Client: The target is an acyl carrier protein from Ramlibacter: MTTLQEAQASIRRVLRDHGRLTTDPEKLPADADLAQCGMTSNARVNVMLALEGEFEVEFPEYMVRRNVFRSIASIERALRELIAD

The starting minibinder is: SLPLHRISVDDPELVAIAERSAERIRERSGLVVQVRAPRDGDEYLVSFFLATRDPSGRLRVVARFGVAVPVSRVAEAERAVMEGYAELKARQ

Co-folded model of the target and the binder:
């Protein structure tokens, strides 16, 4: 799906630039646990901020507490929720 | 929504450190600086937004960075913030 592929491509690029992952984000399954792939707390903050800038959204605190940055898939679902509003 | 310089936390020590850090960043960058720090469990996600002001008075964010600060180590936050700012500058 073009919109889904476009969102994931942007998420993977942000992860490449800010995630400090031990594995190439292009090779990660969408459900892979990003913390287990090397994403530190600091990297998570900067991934969050880069996504906010890329998609022109602000993640509300309830999403941050919900571990929205666990995986590419969970990030994508959160972005779809914010953009649909 | 304007200005972007605001802090939304319940820890006065973190507020003071964030405001002091924002002032240092403003002095070094010449940009408008806004801070927010949502809490995620045992950490504050201290986030800085650096912006320019256009002639109409509207702000445009041109850079973002942040650091995770453990709630038990708020006193160390300024060092962590300034290290994060240095990393931001190195990428630009």
């Amino acid at each position: 799906m073009t919109t889904l592929q476009e969102a994931q491509a942007s998420i993977r690029r942000v992860l490449r630039d800010h995630g400090r992952l031990t594995t190439d984000p292009e090779k990660l399954p969408a459900d892979a646990d990003l913390a287990q792939c090397g994403m530190t707390s600091n990297a998570r903050v900067n991934v969050m901020l880069a996504l906010e800038g890329e998609f022109e959204v602000e993640f509300p605190e309830y999403m941050v507490r919900r571990n929205v940055f666990r995986s590419i898939a969970s990030i994508e679902r959160a972005l779809r929720e914010l953009i649909a509003d | 929504s304007l200005p972007l310089h605001r802090i939304s936390v319940d820890d006065p020590e973190l507020v003071a450190i964030a405001e002091r850090s924002a002032e240092r960043i403003r002095e070094r960058s010449g940009l408008v600086v806004q801070v927010r720090a949502p809490r995620d469990g045992d950490e504050y996600l201290v986030s800085f937004f650096l912006a320019t002001r256009d002639p109409s008075g509207r702000l445009r964010v041109v850079a973002r960075f942040g650091v995770a600060v453990p709630v038990s180590r708020v006193a160390e936050a300024e060092r962590a913030v300034m290290e994060g700012y240095a990393e931001l500058k190195a990428r630009q």

Consultant: Every structure here, and every judgment that binding rises, falls or holds, is computed rather than measured.

Client: If you tried Arg39Glu and Leu45Trp in the binder, what would you anticipate for binding?

Consultant: A steep predicted decline, with no reliable docking arrangement. Binder Leu45 rests against the target's Val45, Met48 and Val64, where tryptophan may be too bulky. Arg39 only grazes target Glu61 and Arg65, but its charge reverses, so either replacement could be responsible.

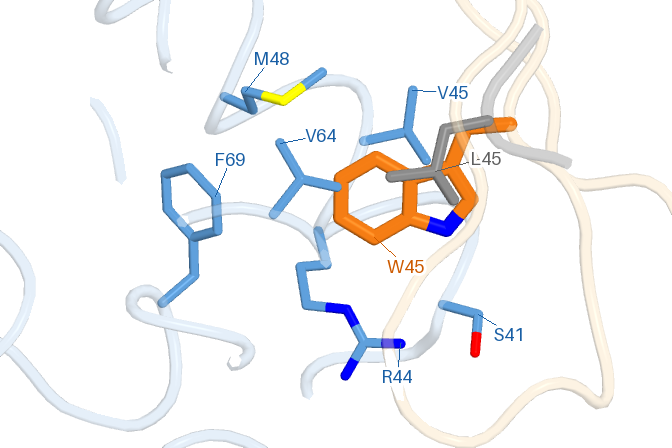
Leu45Trp near target Val45, Met48 and Val64, with the old side chain gray, the new one orange and target residues blue. Throughout, dashed lines are the polar contacts of just the one model drawn; the discussion ignores those that don't recur across predictions.

Client: Do Glu43Val and Arg64Tyr compromise recognition of the target?

Consultant: Yes, predicted recognition is badly compromised, and no convincing complex emerges. In the baseline, our best design so far, Glu43 hydrogen-bonds to target Ser41 and forms a salt bridge with target Arg44, while Arg64 lies against target Leu49. Valine cannot make those polar links, and tyrosine is a stiffer shape than arginine, but this step cannot separate their effects.

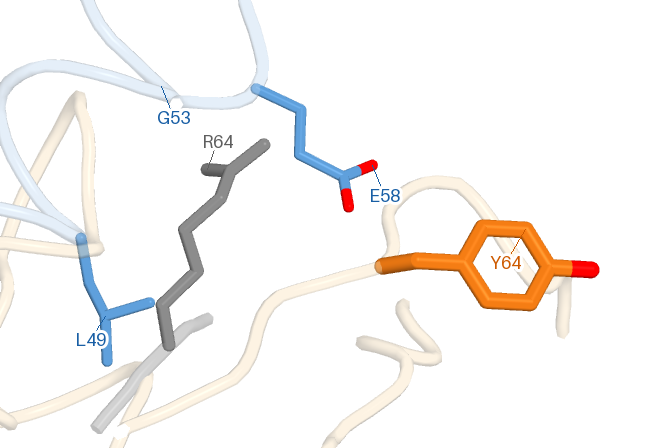
Arg64Tyr overlaid on the baseline pose, near target Leu49, Gly53 and Glu58.

Client: Which direction does binding move with Glu43Tyr and Lys89Arg?

Consultant: Upward, by prediction, so this becomes the baseline. Tyr43 rests against target Ser41, giving up glutamate's hydrogen bond and salt bridge. Binder Ala68 gains packing on target Asn42, while Ser47 and Gly66 lose their hold on target Leu49 and Asn46. Position 89 has no lasting target contact with either side chain. These trades don't clearly explain the gain, which belongs to the pair.

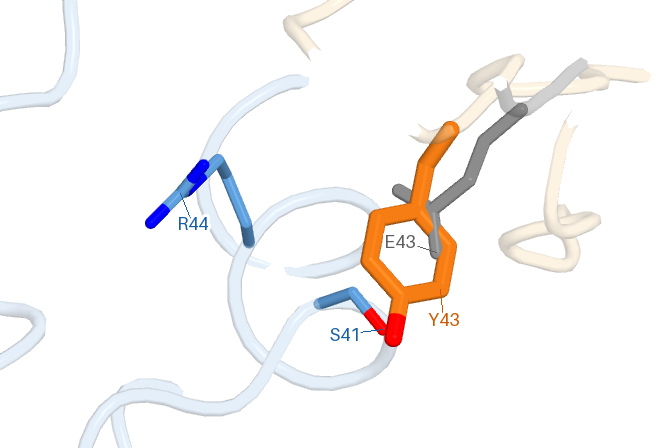
Glu43Tyr beside target Ser41 and Arg44.

Client: Is Ser8Asn with Arg39Gln harmful or helpful to the complex?

Consultant: Harmful, in the prediction. Baseline Ser8 hydrogen-bonds to target Glu61, and Arg39's backbone bonds to that of target Arg65. Both new residues merely brush the target. Losing those bonds may outweigh the contacts the binder regains with target Val64, Leu49 and Asn46.

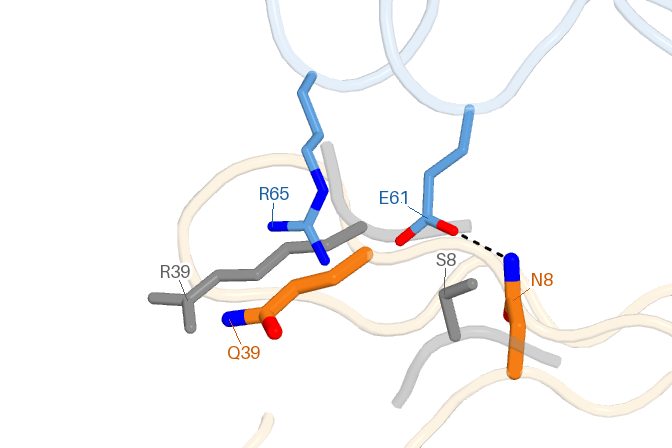
Arg39Gln and Ser8Asn near target Glu61 and Arg65.

Client: Do Ser47Tyr and Gly66Leu make the association less stable?

Consultant: Yes, it is predicted to be far less stable, with no dependable binding geometry. These small residues sit on neighboring binder strands, lightly touching target Val45 and Leu49. Light contact need not mean spare room: larger side chains probably hold the sheet away from the target helix.

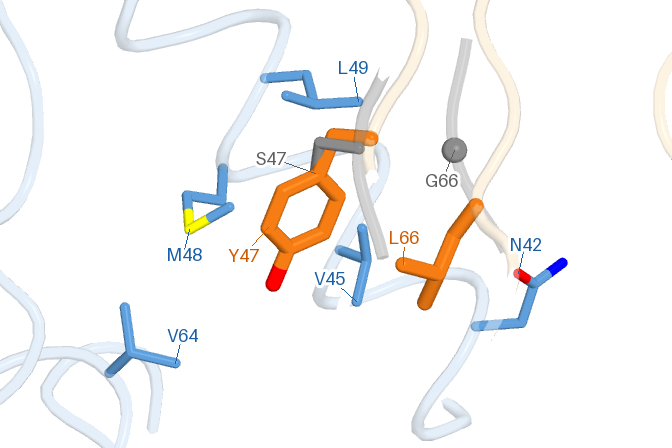
Ser47Tyr and Gly66Leu facing target Val45, Met48 and Leu49.

Client: Suppose someone swapped in Arg36Met. Would that be an upgrade?

Consultant: No, a large predicted downgrade, leaving the binder's placement uncertain. Arg36, on the first strand, forms salt bridges with target Glu52 and Glu58. Methionine is long and flexible too, but its nonpolar end probably suits that acidic patch poorly.

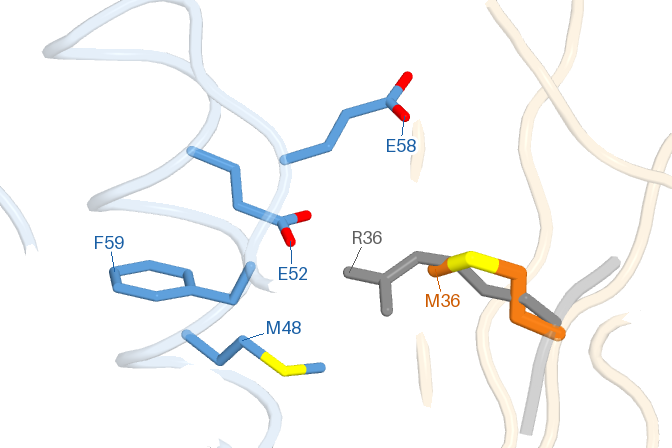
Arg36Met near target Met48, Glu52 and Glu58.

Client: What would you anticipate from Tyr43Thr with Ala68Lys?

Consultant: A sharp predicted decline, without a trustworthy docked structure. Tyr43 and Ala68 both lean on target Ser41, and Ala68 also nestles against target Asn42, hydrogen-bonding to it through the backbone. A long, charged lysine may not fit there, though the shorter threonine could contribute as well.

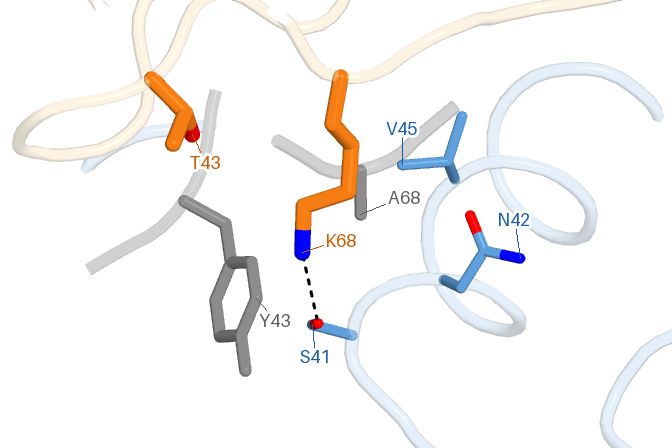
Ala68Lys and Tyr43Thr near target Ser41, Asn42 and Val45.

Client: Does Arg36Trp compromise recognition?

Consultant: Yes, modelled recognition suffers. The ring settles against target Met48, Phe59 and Val64, and binder Leu45 and Ser47 pick up packing too. That apparently fails to repay the lost pairing with target Glu52 and Glu58.

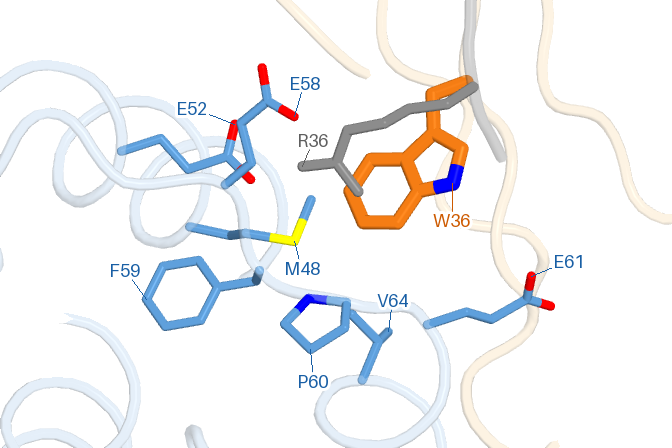
Arg36Trp among target Met48, Glu52, Glu58, Phe59 and Val64.

Client: Which way does binding move with Pro38Leu?

Consultant: Strongly upward in the prediction, making this the new baseline. Pro38, on the first strand, contacts target Glu61 and Val64, whereas leucine keeps only Glu61. Nearby, binder Arg39 gains a backbone hydrogen bond to target Arg65 and Asp40 packs against that residue, although some packing elsewhere disappears. Proline restricts the backbone and lacks an amide hydrogen, so removing it may let the strand settle better.

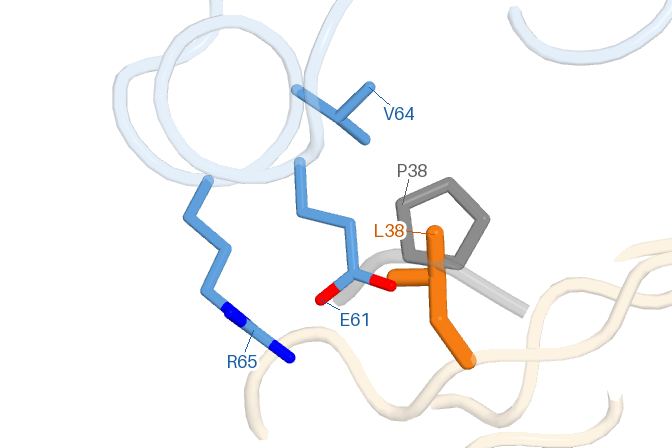
Pro38Leu beside target Glu61, Val64 and Arg65.

Client: Is Phe65Leu harmful or helpful?

Consultant: It is predicted to be harmful. Either side chain on this third strand only skims target Asn46 and Leu49, so direct contacts explain little. Phenylalanine may instead support the binder's own fold.

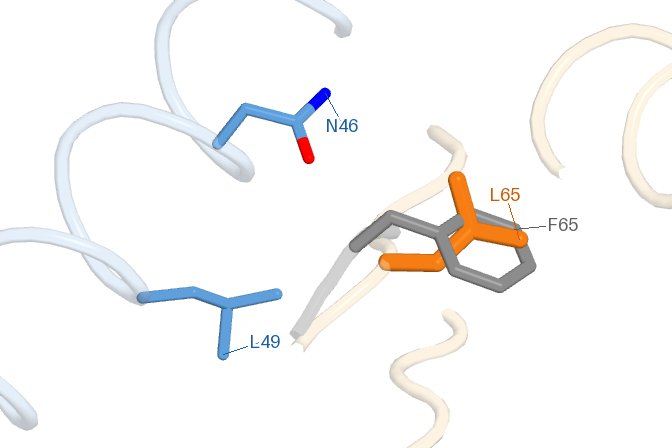
Phe65Leu near target Asn46 and Leu49.

Client: Does Ala51Glu make the association less stable?

Consultant: No, computed stability is about the same, and the baseline stays. Neither residue at this second-strand position keeps contact with the target, which probably explains why the added charge matters little.

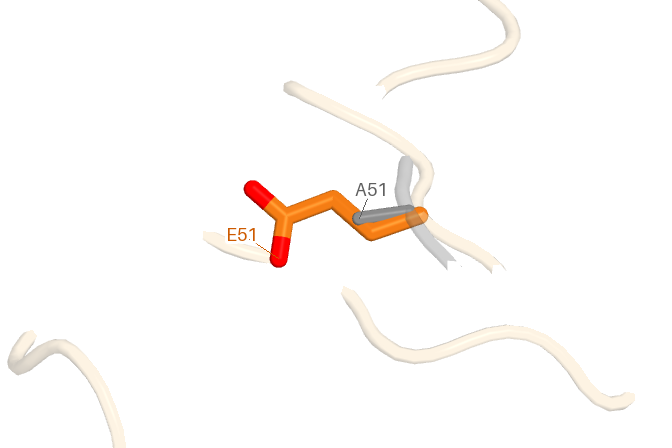
Ala51Glu, with no target residue close enough to draw.

Client: Suppose we swapped in Leu38Met and Tyr43Glu. Is that an upgrade?

Consultant: Yes, a predicted upgrade, and both replacements enter the baseline. Met38 reaches target Val64 and Arg65 as well as Glu61, perhaps because an unbranched chain follows that surface more easily. Glu43 trades tyrosine's packing for the original hydrogen bond to target Ser41 and salt bridge to Arg44. Either change could carry the gain.

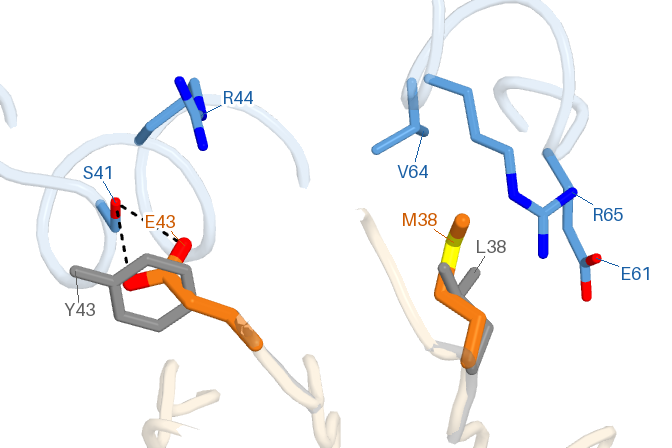
Leu38Met and Tyr43Glu with target Ser41, Arg44, Glu61, Val64 and Arg65.

Client: If you tried Arg36Ile, what would you expect?

Consultant: A decline in modelled binding. Isoleucine makes no steady target contact, so the salt bridges to target Glu52 and Glu58 vanish with nothing in return. Binder Ser8 also loses its bond to target Glu61. Like methionine and tryptophan, this hydrophobic residue seems a poor match for the acidic patch.

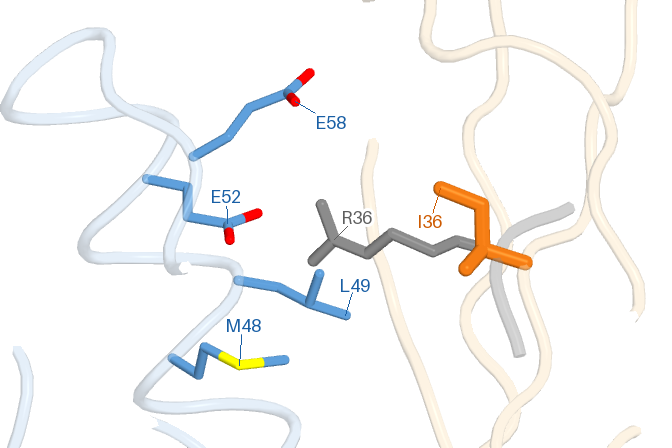
Arg36Ile near target Leu49, Glu52 and Glu58.

Client: Does Ala68Leu compromise recognition?

Consultant: Yes, severely, according to the prediction. Leucine keeps contact with target Ser41 and reaches Val45, but the backbone bond to Asn42 goes. Binder Asp40 and Glu43 lose their salt bridges to target Arg44, and Glu43 its bond to Ser41. The extra bulk seems to pry this region apart, which would also fit the earlier lysine variant.

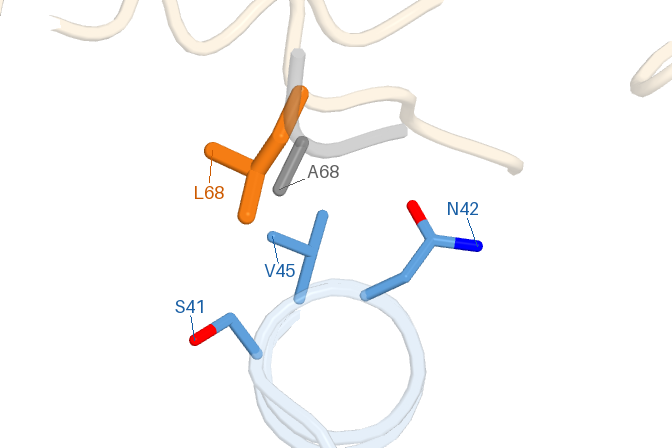
Ala68Leu against target Ser41, Asn42 and Val45.

Client: Where does binding go with Arg36His and Arg91Gln?

Consultant: Nowhere; the prediction stays about flat, so neither is kept. His36 only grazes target Glu58, without arginine's salt bridges, and Gln91 loses a faint contact with target His18. Those bridges are thus not indispensable in this pair. Polar histidine may suit the acidic surroundings better than hydrophobic residues do, though the second replacement clouds that inference.

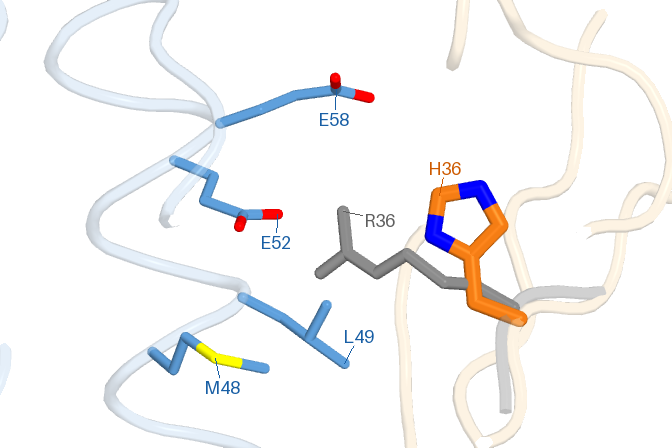
Arg36His near target Glu52 and Glu58.

Client: Is Ser8Asp harmful or helpful?

Consultant: Neither; it is predicted to be roughly neutral. Serine's hydrogen bond to target Glu61 gives way to a negative charge beside that glutamate. This looks unfavorable, but the binder loop may be able to accommodate it. It also suggests that losing this bond does not alone explain the Ser8Asn and Arg39Gln result.

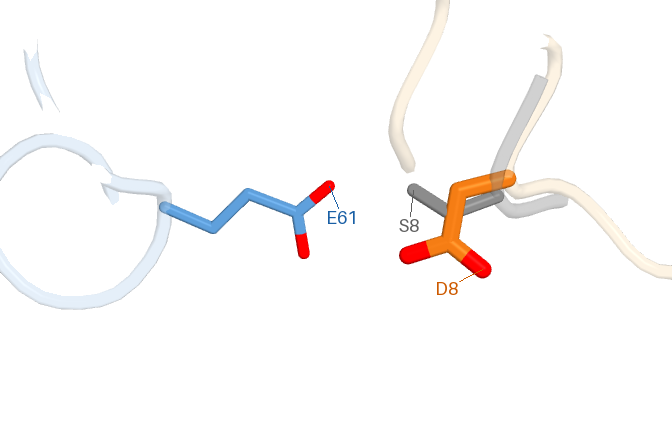
Ser8Asp beside target Glu61.

Client: Does Val67Ser make the association less stable?

Consultant: No, predicted stability hardly changes. Both residues at this third-strand position only brush target Asn42 and Val45, so there is probably little to lose. Val67 stays.

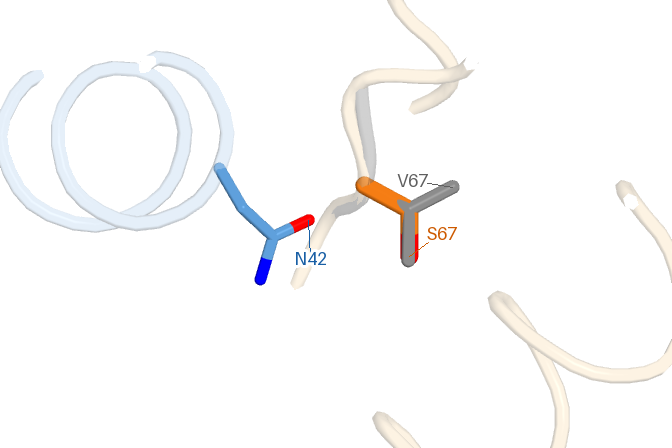
Val67Ser near target Asn42.

Client: Would swapping in Asp40Tyr and Arg64Met be an upgrade?

Consultant: No, a major predicted downgrade. Tyr40 spreads over target Arg44, Val64 and Arg65 but forfeits aspartate's salt bridge to Arg44. Met64 lies against target Leu49 just as arginine does. The lost charge pair is the more visible suspect, although neither replacement is tested alone.

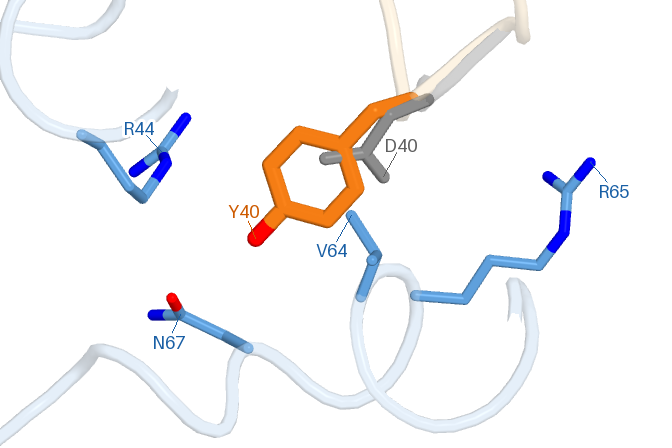
Asp40Tyr near target Arg44, Val64 and Arg65.

Client: What would you anticipate from Glu43Leu?

Consultant: Essentially no change in predicted binding, so Glu43 stays. Leucine scarcely contacts target Ser41 and Arg44, giving up the hydrogen bond and salt bridge. Binder Asp40 still pairs with Arg44 and gains packing on target Arg65, which may compensate.

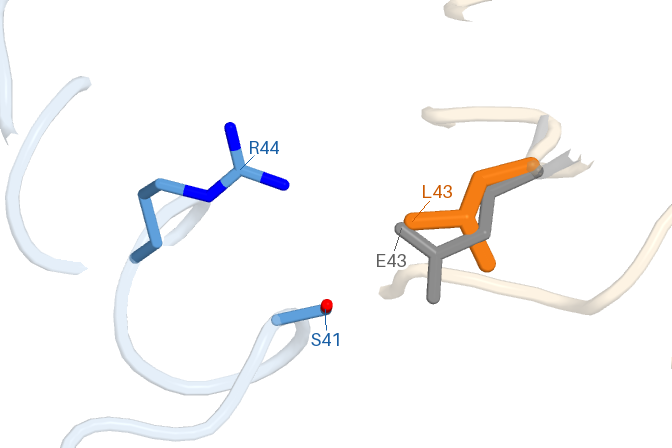
Glu43Leu beside target Ser41 and Arg44.

Client: Which design comes out best overall?

Consultant: The baseline reached with Leu38Met and Tyr43Glu. Its net replacements are Pro38Met and Lys89Arg, its interface is confidently modelled, and its predicted binding is far better than at the start.

Its sequence is: SLPLHRISVDDPELVAIAERSAERIRERSGLVVQVRAMRDGDEYLVSFFLATRDPSGRLRVVARFGVAVPVSRVAEAERAVMEGYAELRARQ

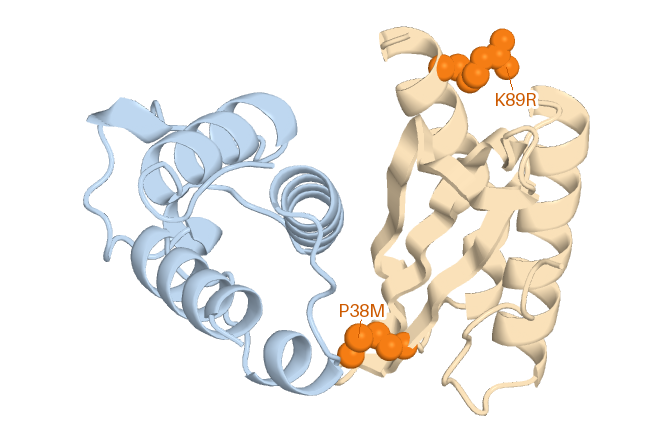
The final complex, with the target pale blue, the binder pale orange and side chains that differ from the start as orange spheres.

Client: What does this target want from a binder?

Consultant: The predictions favor a sheet lying close against the target's helical surface. Binder Leu45 covers target Val45, and Ser47, Phe49 and Arg64 gather around target Leu49. Small Gly66 and Ala68 let the backbone bond to target Asn46 and Asn42. Enlarging position 68 is disfavored, and added bulk at 45, 47 and 66 is suspect, though seen only in paired replacements.

Around that center, the predictions favor leucine or methionine over proline at binder position 38, by target Glu61, with the backbone of Arg39 bonded to target Arg65. They also favor complementary charges: Arg36 facing target Glu52 and Glu58, and probably Asp40 facing target Arg44. Binder Arg6 and Glu87 pair with target Glu58 and Arg20, but their importance is untested.

Binder positions 8, 43, 51 and 67 tolerate at least some change. The predictions argue for keeping Phe65, and against hydrophobic residues at 36, even one that gains packing.